The target is an IrrE N-terminal-like domain-containing protein from Bacteria; the sequence below may be only one domain of it. The family is named after IrrE, a regulator of the radiation response in Deinococcus. The binder is a 65-residue minibinder.

Target sequence: MALRRGFKSEANKYAKEMRVELGRQSYEPLCPWELARLLEIPILPLSEFSVSDPQAVSVLSNGAQDKFSAVSVFKGRKRLIVHNDAHHPYRQAANIAHELSHAILLHPPTPPFTGDGERNFNSEVRSMEEEANWLGPALLVSEEAALHIVRNKMSLSFASELYTASEQLITMRINVTGARKRANRFRGPK

Starting binder sequence: MIKKKIKKKIYSDKIGFRFSKADKKKVPYLLKIIIKYLIKNPDKNGFDYEKEELKELKELVKSLK

Co-folded model of the target and the binder:
Amino acid sequence: MALRRGFKSEANKYAKEMRVELGRQSYEPLCPWELARLLEIPILPLSEFSVSDPQAVSVLSNGAQDKFSAVSVFKGRKRLIVHNDAHHPYRQAANIAHELSHAILLHPPTPPFTGDGERNFNSEVRSMEEEANWLGPALLVSEEAALHIVRNKMSLSFASELYTASEQLITMRINVTGARKRANRFRGPK
Amino acid sequence: MIKKKIKKKIYSDKIGFRFSKADKKKVPYLLKIIIKYLIKNPDKNGFDYEKEELKELKELVKSLK
Repeated sequence: MALRRGFKSEANKYAKEMRVELGRQSYEPLCPWELARLLEIPILPLSEFSVSDPQAVSVLSNGAQDKFSAVSVFKGRKRLIVHNDAHHPYRQAANIAHELSHAILLHPPTPPFTGDGERNFNSEVRSMEEEANWLGPALLVSEEAALHIVRNKMSLSFASELYTASEQLITMRINVTGARKRANRFRGPK
Repeated sequence: MIKKKIKKKIYSDKIGFRFSKADKKKVPYLLKIIIKYLIKNPDKNGFDYEKEELKELKELVKSLK
């Protein structure tokens, strides 16, 4: 499913706006836990539930087959995120940013509890996931962050640690934003 | 402001979920443990429950595996 026109530009506007609200420059790292706090969206780690239901937590946190990443829970005007805290920290950050993307984009709950279970897998649901798949990484590494990484000649390992994101995510953001081309234009090699 | 828009949005007075790439077989486990925890610990999530709603949620938990 393709992104709607103008979505990538809109996504970067969100990434910048969230940085402004956190007191950060447009190129700086964004911590998804701090963003969740700003948006008043509590984050509950899956391990928090182990006292009451250790068998279910064990099944859901199975790292080898990784059947659960995160979920948003809604009630009225409120929402919270439950996430698999057994994952690597970079994956946790990406999962949280993905759920926060749904919140920023005002994506509604999906069935089975929205009353339309059979239709929750239609093209609109897939489109919303594609939007969150784009915005999540953009929140972690904005267009300005990708440019900053390239301009300062950061190694992938250093950028990965600085932005709490995998080298694969850093590389993808550099590529899809055209950061290398933009760095040449601003540096004016001549 | 995006924060304002998020806080104004209402989808339902009933509890709802957005699953991102969850295994369908794991969804009942996830619903059960999350709902069970939330109704026992309302101070940790800020959700408000009415008396009849708590009864419905307890019945839902029982019906989930």

The site on the target mixes greasy and charged ground. Its center is a pair of strands, with Val71, Ser72, Val73 and Phe74 on one and Lys75, Lys78 and Leu80 among the residues on or beside the other. On one side are helix residues such as Phe49, Ala56 and Leu60, with acidic Glu48 and Asp53 nearby. On the other is a loop running through His107, Pro108, Pro109 and Thr110, with Glu129 close by. Glu40 sits at a further edge, beside Leu38 and Leu39.

The starting binder lays a short strand, residues 16 to 18, alongside target residues 72 to 74. Its first helix reaches toward Glu40, its second covers Phe49 to Leu60, and a later loop meets Lys75 to Leu80.

All structures and binding effects described here are predicted by computation, not measured. Each design is compared with the working design, the best one so far.

## Arg18 and Leu30

Q: Two mutations are made together: Arg18 to Gln in the binder's strand, and Leu30 to Asp in its second helix. What happens when one residue loses its charge and another gains one?

A: The design is far inferior by the score, and the working design stays as it is. Arg18 makes a salt bridge with target Glu129 and touches Phe74, His102, His107, Thr110 and Met128. Gln18 keeps the strand pairing with Ser72, but of those side-chain neighbors only Phe74 and His102 remain. Leu30 rests on Leu60 and Phe68; Asp30 keeps only Phe68. A likely reason is lost charge pairing at 18 and a charge placed on greasy ground at 30, though the two are not separated.

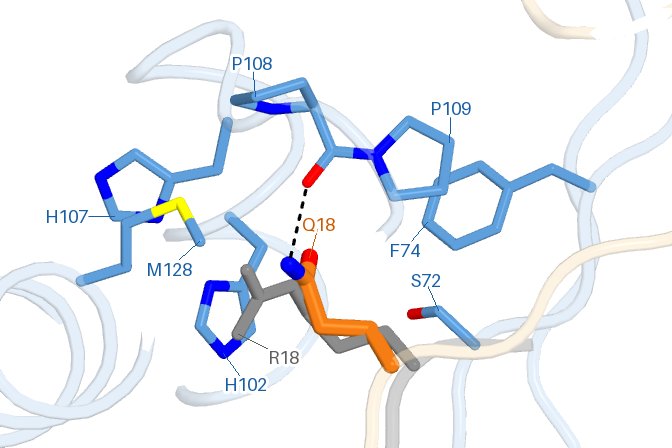
Arg18 to Gln, with the old side chain in gray, the new one in orange and target residues Ser72, Phe74, His102, His107, Pro108, Pro109 and Met128 in blue. Here and below, any dashes link polar atoms that lie close in one sampled model; the discussion ignores those that don't recur across predictions.

## Lys7, Phe17 and Asp48

Q: Now Lys7 in the first helix becomes Arg, Phe17 in the strand becomes Met, and Asp48 in the later loop becomes Gly. Are these gentle swaps harmless?

A: Together they are predicted to be harmful, so none is kept. Arg7 still pairs with target Glu40, and residue 48 still bonds to Lys75 through its own backbone. Phe17 touches Val71 and Val73, while Met17 reaches only Val73. Elsewhere, Tyr37 loses its contacts with Glu48. The thinner contact at 17 may contribute, but three mutations share the result.

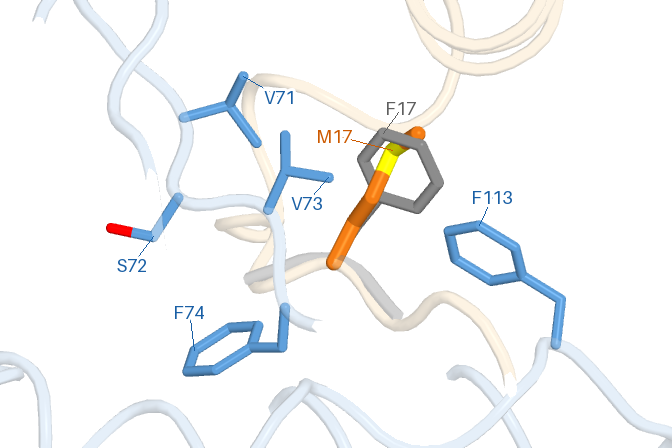
Phe17 to Met, shown with target residues Val71, Ser72, Val73, Phe74 and Phe113.

## Phe17, Arg18 and Leu30

Q: Two neighbors in the strand change, Phe17 to Asn and Arg18 to Gly, along with Leu30 to Ile in the second helix. Can the strand hold its place with smaller side chains?

A: This design is far inferior by the score and is set aside. Asn17 keeps the backbone pairing with target Thr110 but loses Val71 and Val73. Gly18 has no side chain to replace Arg18's salt bridge with Glu129, and even its pairing with Ser72 fades. Ile30 touches the same Leu60 and Phe68 as Leu30 did. The losses therefore cluster in the strand, probably because both side chains there had been filling or pairing with the surface.

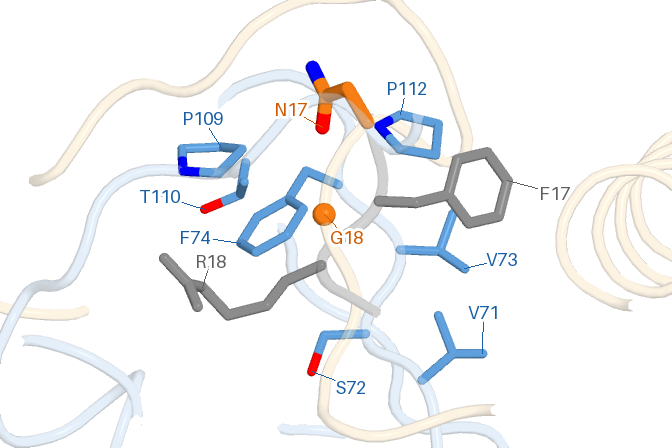
Arg18 to Gly and Phe17 to Asn, shown with target residues Val71, Ser72, Val73, Phe74, Pro109, Thr110 and Pro112.

## Phe17, Ser20 and Glu53

Q: Phe17 in the strand becomes Glu, Ser20 in the loop after it becomes Thr, and Glu53 in the third helix becomes Lys. How does the surface take two changes of charge?

A: Badly, by prediction: the design is far inferior, and the working design stands. In it, Phe17 lies against Val71 and Val73, Ser20 bonds to Glu99, and Glu53 pairs with Lys75. For the new design the model settles on no reliable placement, so there are no new contacts to read. A charged Glu facing two valines and a Lys facing Lys75 are both plausible problems, but neither can be singled out.

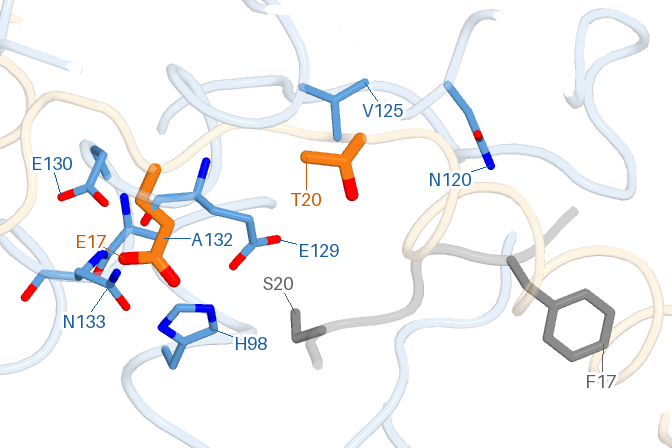
Phe17 to Glu and Ser20 to Thr, with the variant laid onto the earlier design's pose and target residues His98, Asn120, Val125, Glu129, Glu130, Ala132 and Asn133 shown.

## Lys8, Phe17 and Phe47

Q: Lys8 near the end of the first helix becomes Pro, while two Phe residues, 17 in the strand and 47 in the later loop, become Tyr. Does it matter if the rings stay but gain a hydroxyl?

A: The trio is inferior by the score, and the mutations are dropped. Pro8 gains a backbone bond to target Arg77. Tyr17 keeps its pairing with Thr110 but loses both valines, and Tyr47 holds only Lys78 out of the six residues Phe47 touched. The added polarity may suit these greasy contacts poorly, yet the whole binder also shifts, which blurs the cause.

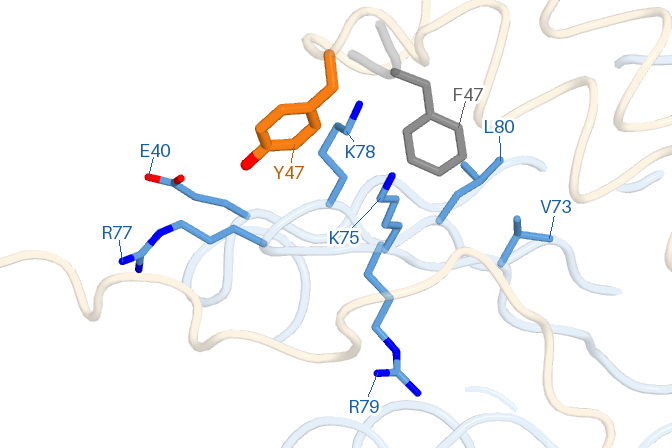
Phe47 to Tyr, shown with target residues Glu40, Val73, Lys75, Arg77, Lys78, Arg79 and Leu80.

## Phe17 and Leu31

Q: Phe17 becomes Asn again, this time with Leu31 to Arg in the second helix. What does this pairing show about position 17?

A: The design is far inferior by the score, and the working design is unchanged. Asn17 again keeps the backbone pairing with Thr110 and loses Val71 and Val73. Position 31 has no steady target contact before or after, so suspicion falls on the small, polar Asn17. That is not proof, since Arg31 could still disturb the binder itself.

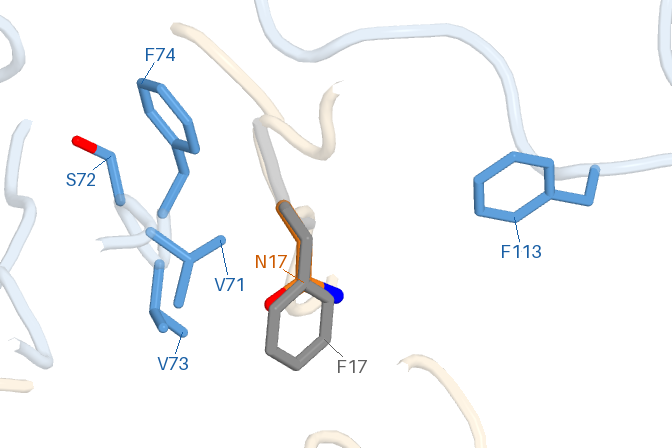
Phe17 to Asn, shown with target residues Val71, Ser72, Val73, Phe74 and Phe113.

## Ile10, Leu30 and Lys32

Q: Ile10, in the loop after the first helix, becomes Tyr; in the second helix, Leu30 becomes Ile and Lys32 becomes Arg. What could such mild swaps change?

A: They are predicted to be helpful together, and all three carry forward. Tyr10 touches the same Gly76 and Arg77 as Ile10, and Ile30 the same Leu60 and Phe68 as Leu30. Lys32 had no steady target contact, whereas Arg32 forms a salt bridge with Asp53 and bonds to Gln55. That new charge pairing is a reasonable explanation, though not an isolated one. Tyr37's contacts with Glu48 disappear here too, so their loss need not sink a design.

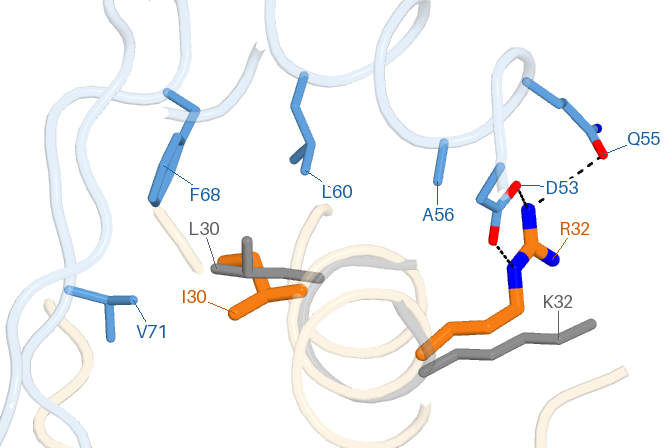
Leu30 to Ile and Lys32 to Arg, shown with target residues Asp53, Gln55, Ala56, Leu60, Phe68 and Val71.

## Asp23 and Phe47

Q: On the new working design, Asp23 in the second helix becomes Glu, and Phe47 in the later loop becomes Tyr. Do a longer acid and a more polar ring find new partners?

A: They do, yet the design is inferior by the score and is not adopted. Glu23 gains contact with Phe68 and a bond to the backbone of Ser69. Tyr47 gains a bond to the backbone of Val73 but no longer rests against Val73 or Arg79. The contacts do not clearly explain the result.

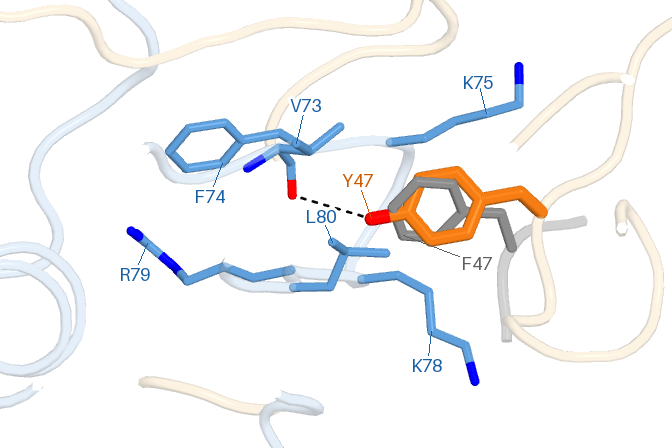
Phe47 to Tyr, shown with target residues Val73, Phe74, Lys75, Lys78, Arg79 and Leu80.

## Lys3 and Ile15

Q: Lys3 in the first helix is cut back to Ala, and Ile15, just before the strand, becomes Gln. Can the binder spare these side chains?

A: By prediction the pair is harmful, and the working design remains. Lys3 bonds to the backbone of Leu38 and touches Leu38 and Leu39; the short Ala3 keeps only Leu38 and adds a backbone bond to Glu21. Ile15's contact with Lys75 nearly vanishes with Gln15. Lys7 takes over some of Lys3's partners, apparently without making up the difference.

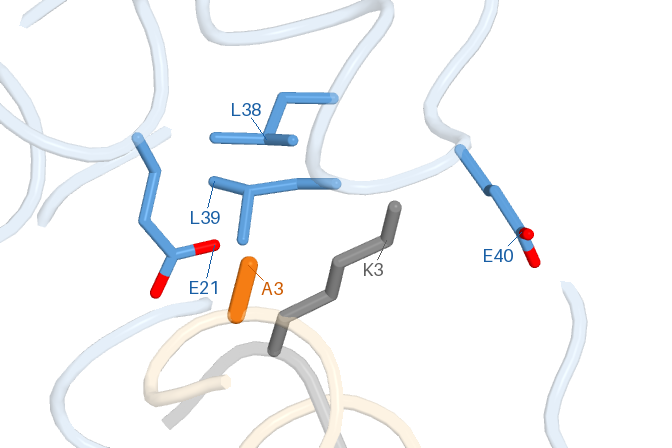
Lys3 to Ala, shown with target residues Glu21, Leu38, Leu39 and Glu40.

## Lys7 and Phe17

Q: Lys7 in the first helix becomes Ala, and Phe17 in the strand becomes Arg. One charge goes and another arrives; does it balance?

A: No: the design is far inferior by the score, and both mutations are discarded. Ala7 loses the salt bridge with Glu40. Arg17 makes only marginal contact where Phe17 had Val71, Val73 and backbone bonds to Thr110. Placing a charge against the valines may be costly, but the loss at position 7 comes with it.

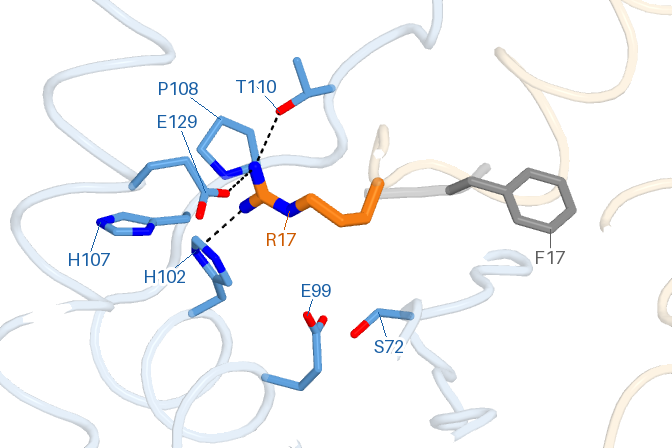
Phe17 to Arg, shown with target residues Ser72, Glu99, His102, His107, Pro108, Thr110 and Glu129.

## Lys7 and Ile34

Q: Lys7 becomes Asp, reversing its charge, and Ile34 in the second helix becomes the larger Tyr. Which side of the binder feels it?

A: Both sides change, and the design is far inferior by the score, so it goes no further. Asp7 sits near target Glu40, a like charge where there had been an opposite one. Tyr34 keeps Val73, trades Val82 for Leu80, and so still has greasy contact. Repulsion at 7 is a plausible part of the cause, with the effect of Tyr34 unresolved.

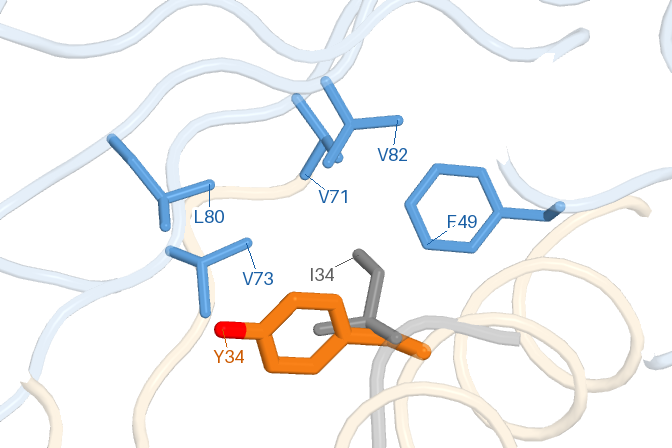
Ile34 to Tyr, shown with target residues Phe49, Val71, Val73, Leu80 and Val82.

## Lys5 and Tyr11

Q: Lys5 in the first helix becomes Val, and Tyr11, in the loop that follows, becomes Ser. Can a new greasy contact pay for a lost ring?

A: Not according to the score, which places this design as inferior; the working design holds. Val5 gains Leu39, Ala103 and Ile104. Tyr11, however, touches Phe74, Pro108 and Pro109, pairs with Gly76 and bonds to Arg79, and Ser11 has no steady target contact at all. Ser is probably too small to replace the ring.

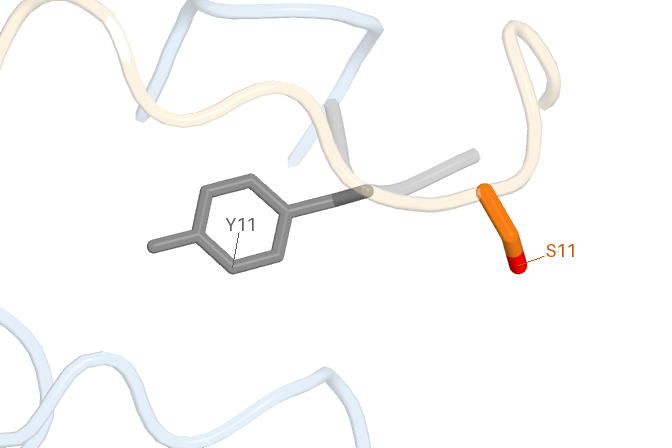
Tyr11 to Ser, with the old binder laid onto the new pose; no target residue is close enough to be drawn.

## Lys7 and Tyr11

Q: Tyr11 is reduced further, to Gly, while Lys7 becomes Thr. Do neighboring residues cover the gap?

A: Only in part, and the design is predicted to be harmful to binding, so neither mutation is kept. Gly11 loses every steady contact Tyr11 made, and Thr7 lacks the charge to pair with Glu40. Tyr10 does move onto Leu106 and Pro108. The missing ring and the missing charge both fit the result, and they cannot be told apart.

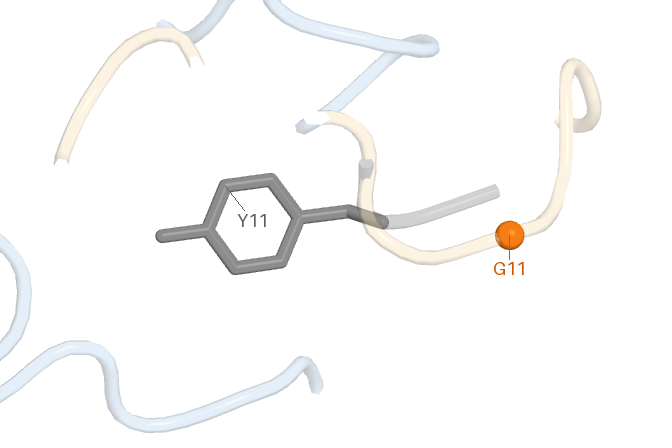
Tyr11 to Gly, with the old binder laid onto the new pose; no target residue is close enough to be drawn.

## Tyr11, Arg18 and Phe19

Q: Tyr11 becomes Gln, Arg18 in the strand becomes Lys, and Phe19 just after it becomes Tyr. Is keeping the positive charge at 18 enough?

A: Not in this company: the design is far inferior by the score and is rejected. Lys18 keeps the Ser72 pairing, Phe74 and His102, but loses contact with His107 and Met128. Gln11 touches only Arg77. Tyr19 bonds to the backbone of Pro111 and Pro112 but gives up Phe113 and its own backbone bond to Thr110. Lost aromatic contact at 11 may matter, but the three effects remain tangled.

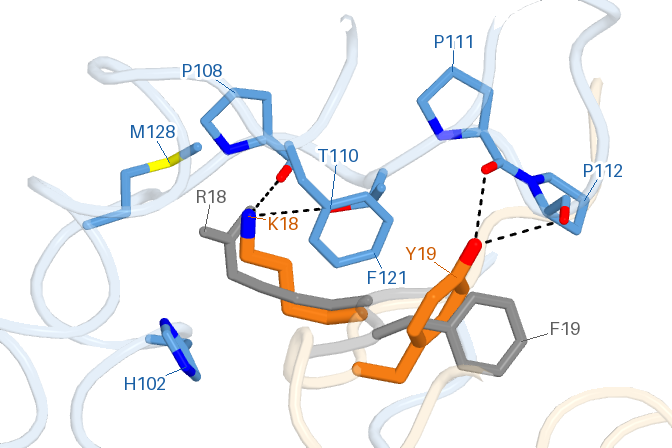
Arg18 to Lys and Phe19 to Tyr, shown with target residues His102, Pro108, Thr110, Pro111, Pro112, Phe121 and Met128.

## Gly16 and Ile33

Q: Gly16, at the start of the strand, gains a side chain as Val, while Ile33 in the second helix shrinks to Ala. Which way does the trade go?

A: The design is superior by the score, and Val16 and Ala33 join the working design. Val16 keeps Gly16's backbone pairing with Phe74 and adds side-chain contact with Phe74 and Pro109. Ala33 barely reaches Phe49 and Asp53, which Ile33 had touched. The new greasy contact at 16 likely helps, and the smaller residue at 33 is at least tolerated alongside it.

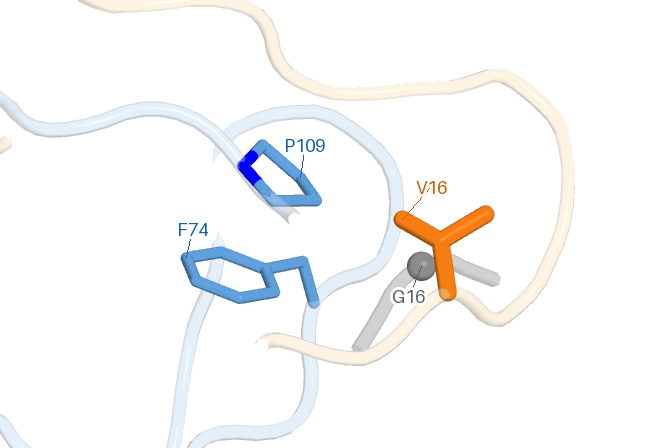
Gly16 to Val, shown with target residues Phe74 and Pro109.

## Ile34 and Asn45

Q: Ile34 in the second helix is trimmed to Val, and Asn45 in the later loop becomes Tyr. What can a ring do at the edge of the site?

A: The pair is predicted to be helpful, and both mutations are carried forward. Val34 touches the same Phe49, Val73 and Val82 as Ile34. Asn45 barely met Leu80, while Tyr45 lies against Pro42, Leu44 and Leu80. The added aromatic contact is the likelier source of the gain, though the two mutations were not tested apart.

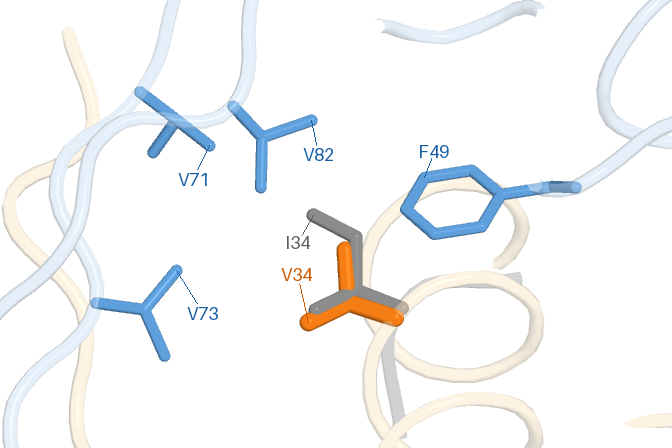
Ile34 to Val, shown with target residues Phe49, Val71, Val73 and Val82.

## Arg18 and Ala33

Q: Arg18 in the strand becomes Phe, and Ala33 in the second helix becomes Leu. Would greasier side chains suit both places?

A: Together they are inferior by the score, and the working design stays. Phe18 keeps the Ser72 pairing, Phe74 and His102, but loses the salt bridge with Glu129 and the bond to the backbone of Pro108. Leu33 gains Ala56 and gives up Asp53. Phe17's backbone bonds to Thr110 also disappear. An uncharged ring cannot pair with Glu129, which may explain part of the drop.

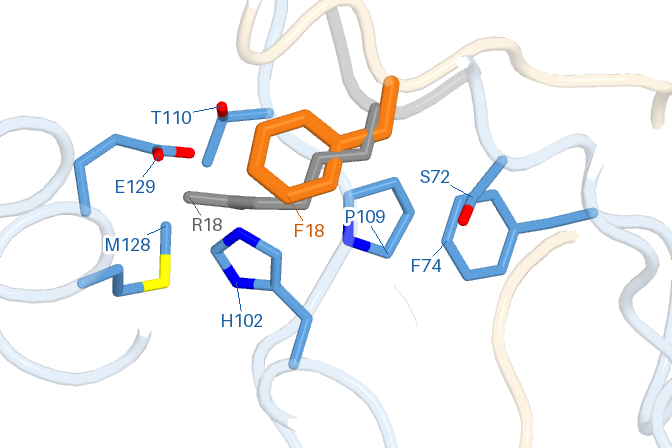
Arg18 to Phe, shown with target residues Ser72, Phe74, His102, Pro109, Thr110, Met128 and Glu129.

## The best design

The overall best is the working design that holds Tyr10, Val16, Ile30, Arg32, Ala33, Val34 and Tyr45. By the score it is far superior to the start.

Final binder sequence: MIKKKIKKKYYSDKIVFRFSKADKKKVPYILRAVIKYLIKNPDKYGFDYEKEELKELKELVKSLK

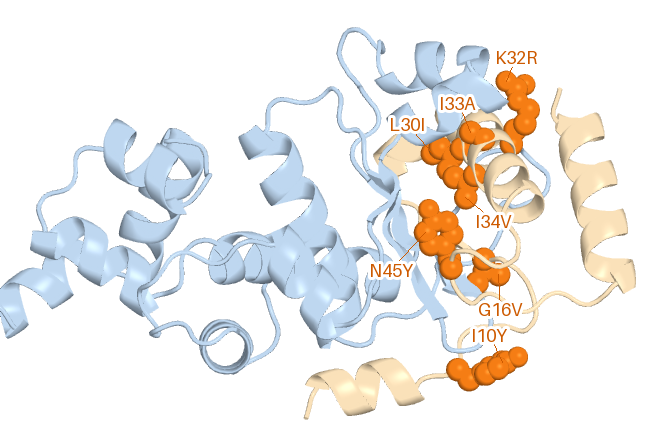
The whole final complex, with the target in pale blue, the binder in pale orange and the side chains that differ from the start as orange spheres.

## What this target wants

The predictions favor a binder strand beside Ser72 to Phe74, with a greasy aromatic at 17 against Val71 and Val73. Met, Asn, Glu, Tyr and Arg there all came in designs that scored lower. Position 18 favors Arg, which can pair with Glu129 while touching its neighbors; Gln, Gly, Lys and Phe all appeared in inferior designs. Val at 16 looks useful beside Phe74 and Pro109.

Around the strand, Tyr is favored at 11, where Ser, Gly and Gln lost most or all of its contacts. Lys is favored at 7, facing Glu40, and Phe at 47. Arg at 32 suits Asp53, and Tyr at 45 suits Pro42, Leu44 and Leu80. Position 30 accepts Leu or Ile, and 34 accepts Ile or Val.

What to avoid, on these predictions, is polar or charged side chains facing the valines, small residues in place of Tyr11, and acid near Glu40. Nearly all of this comes from mutations made together, so each lesson is a lead to test rather than a settled rule.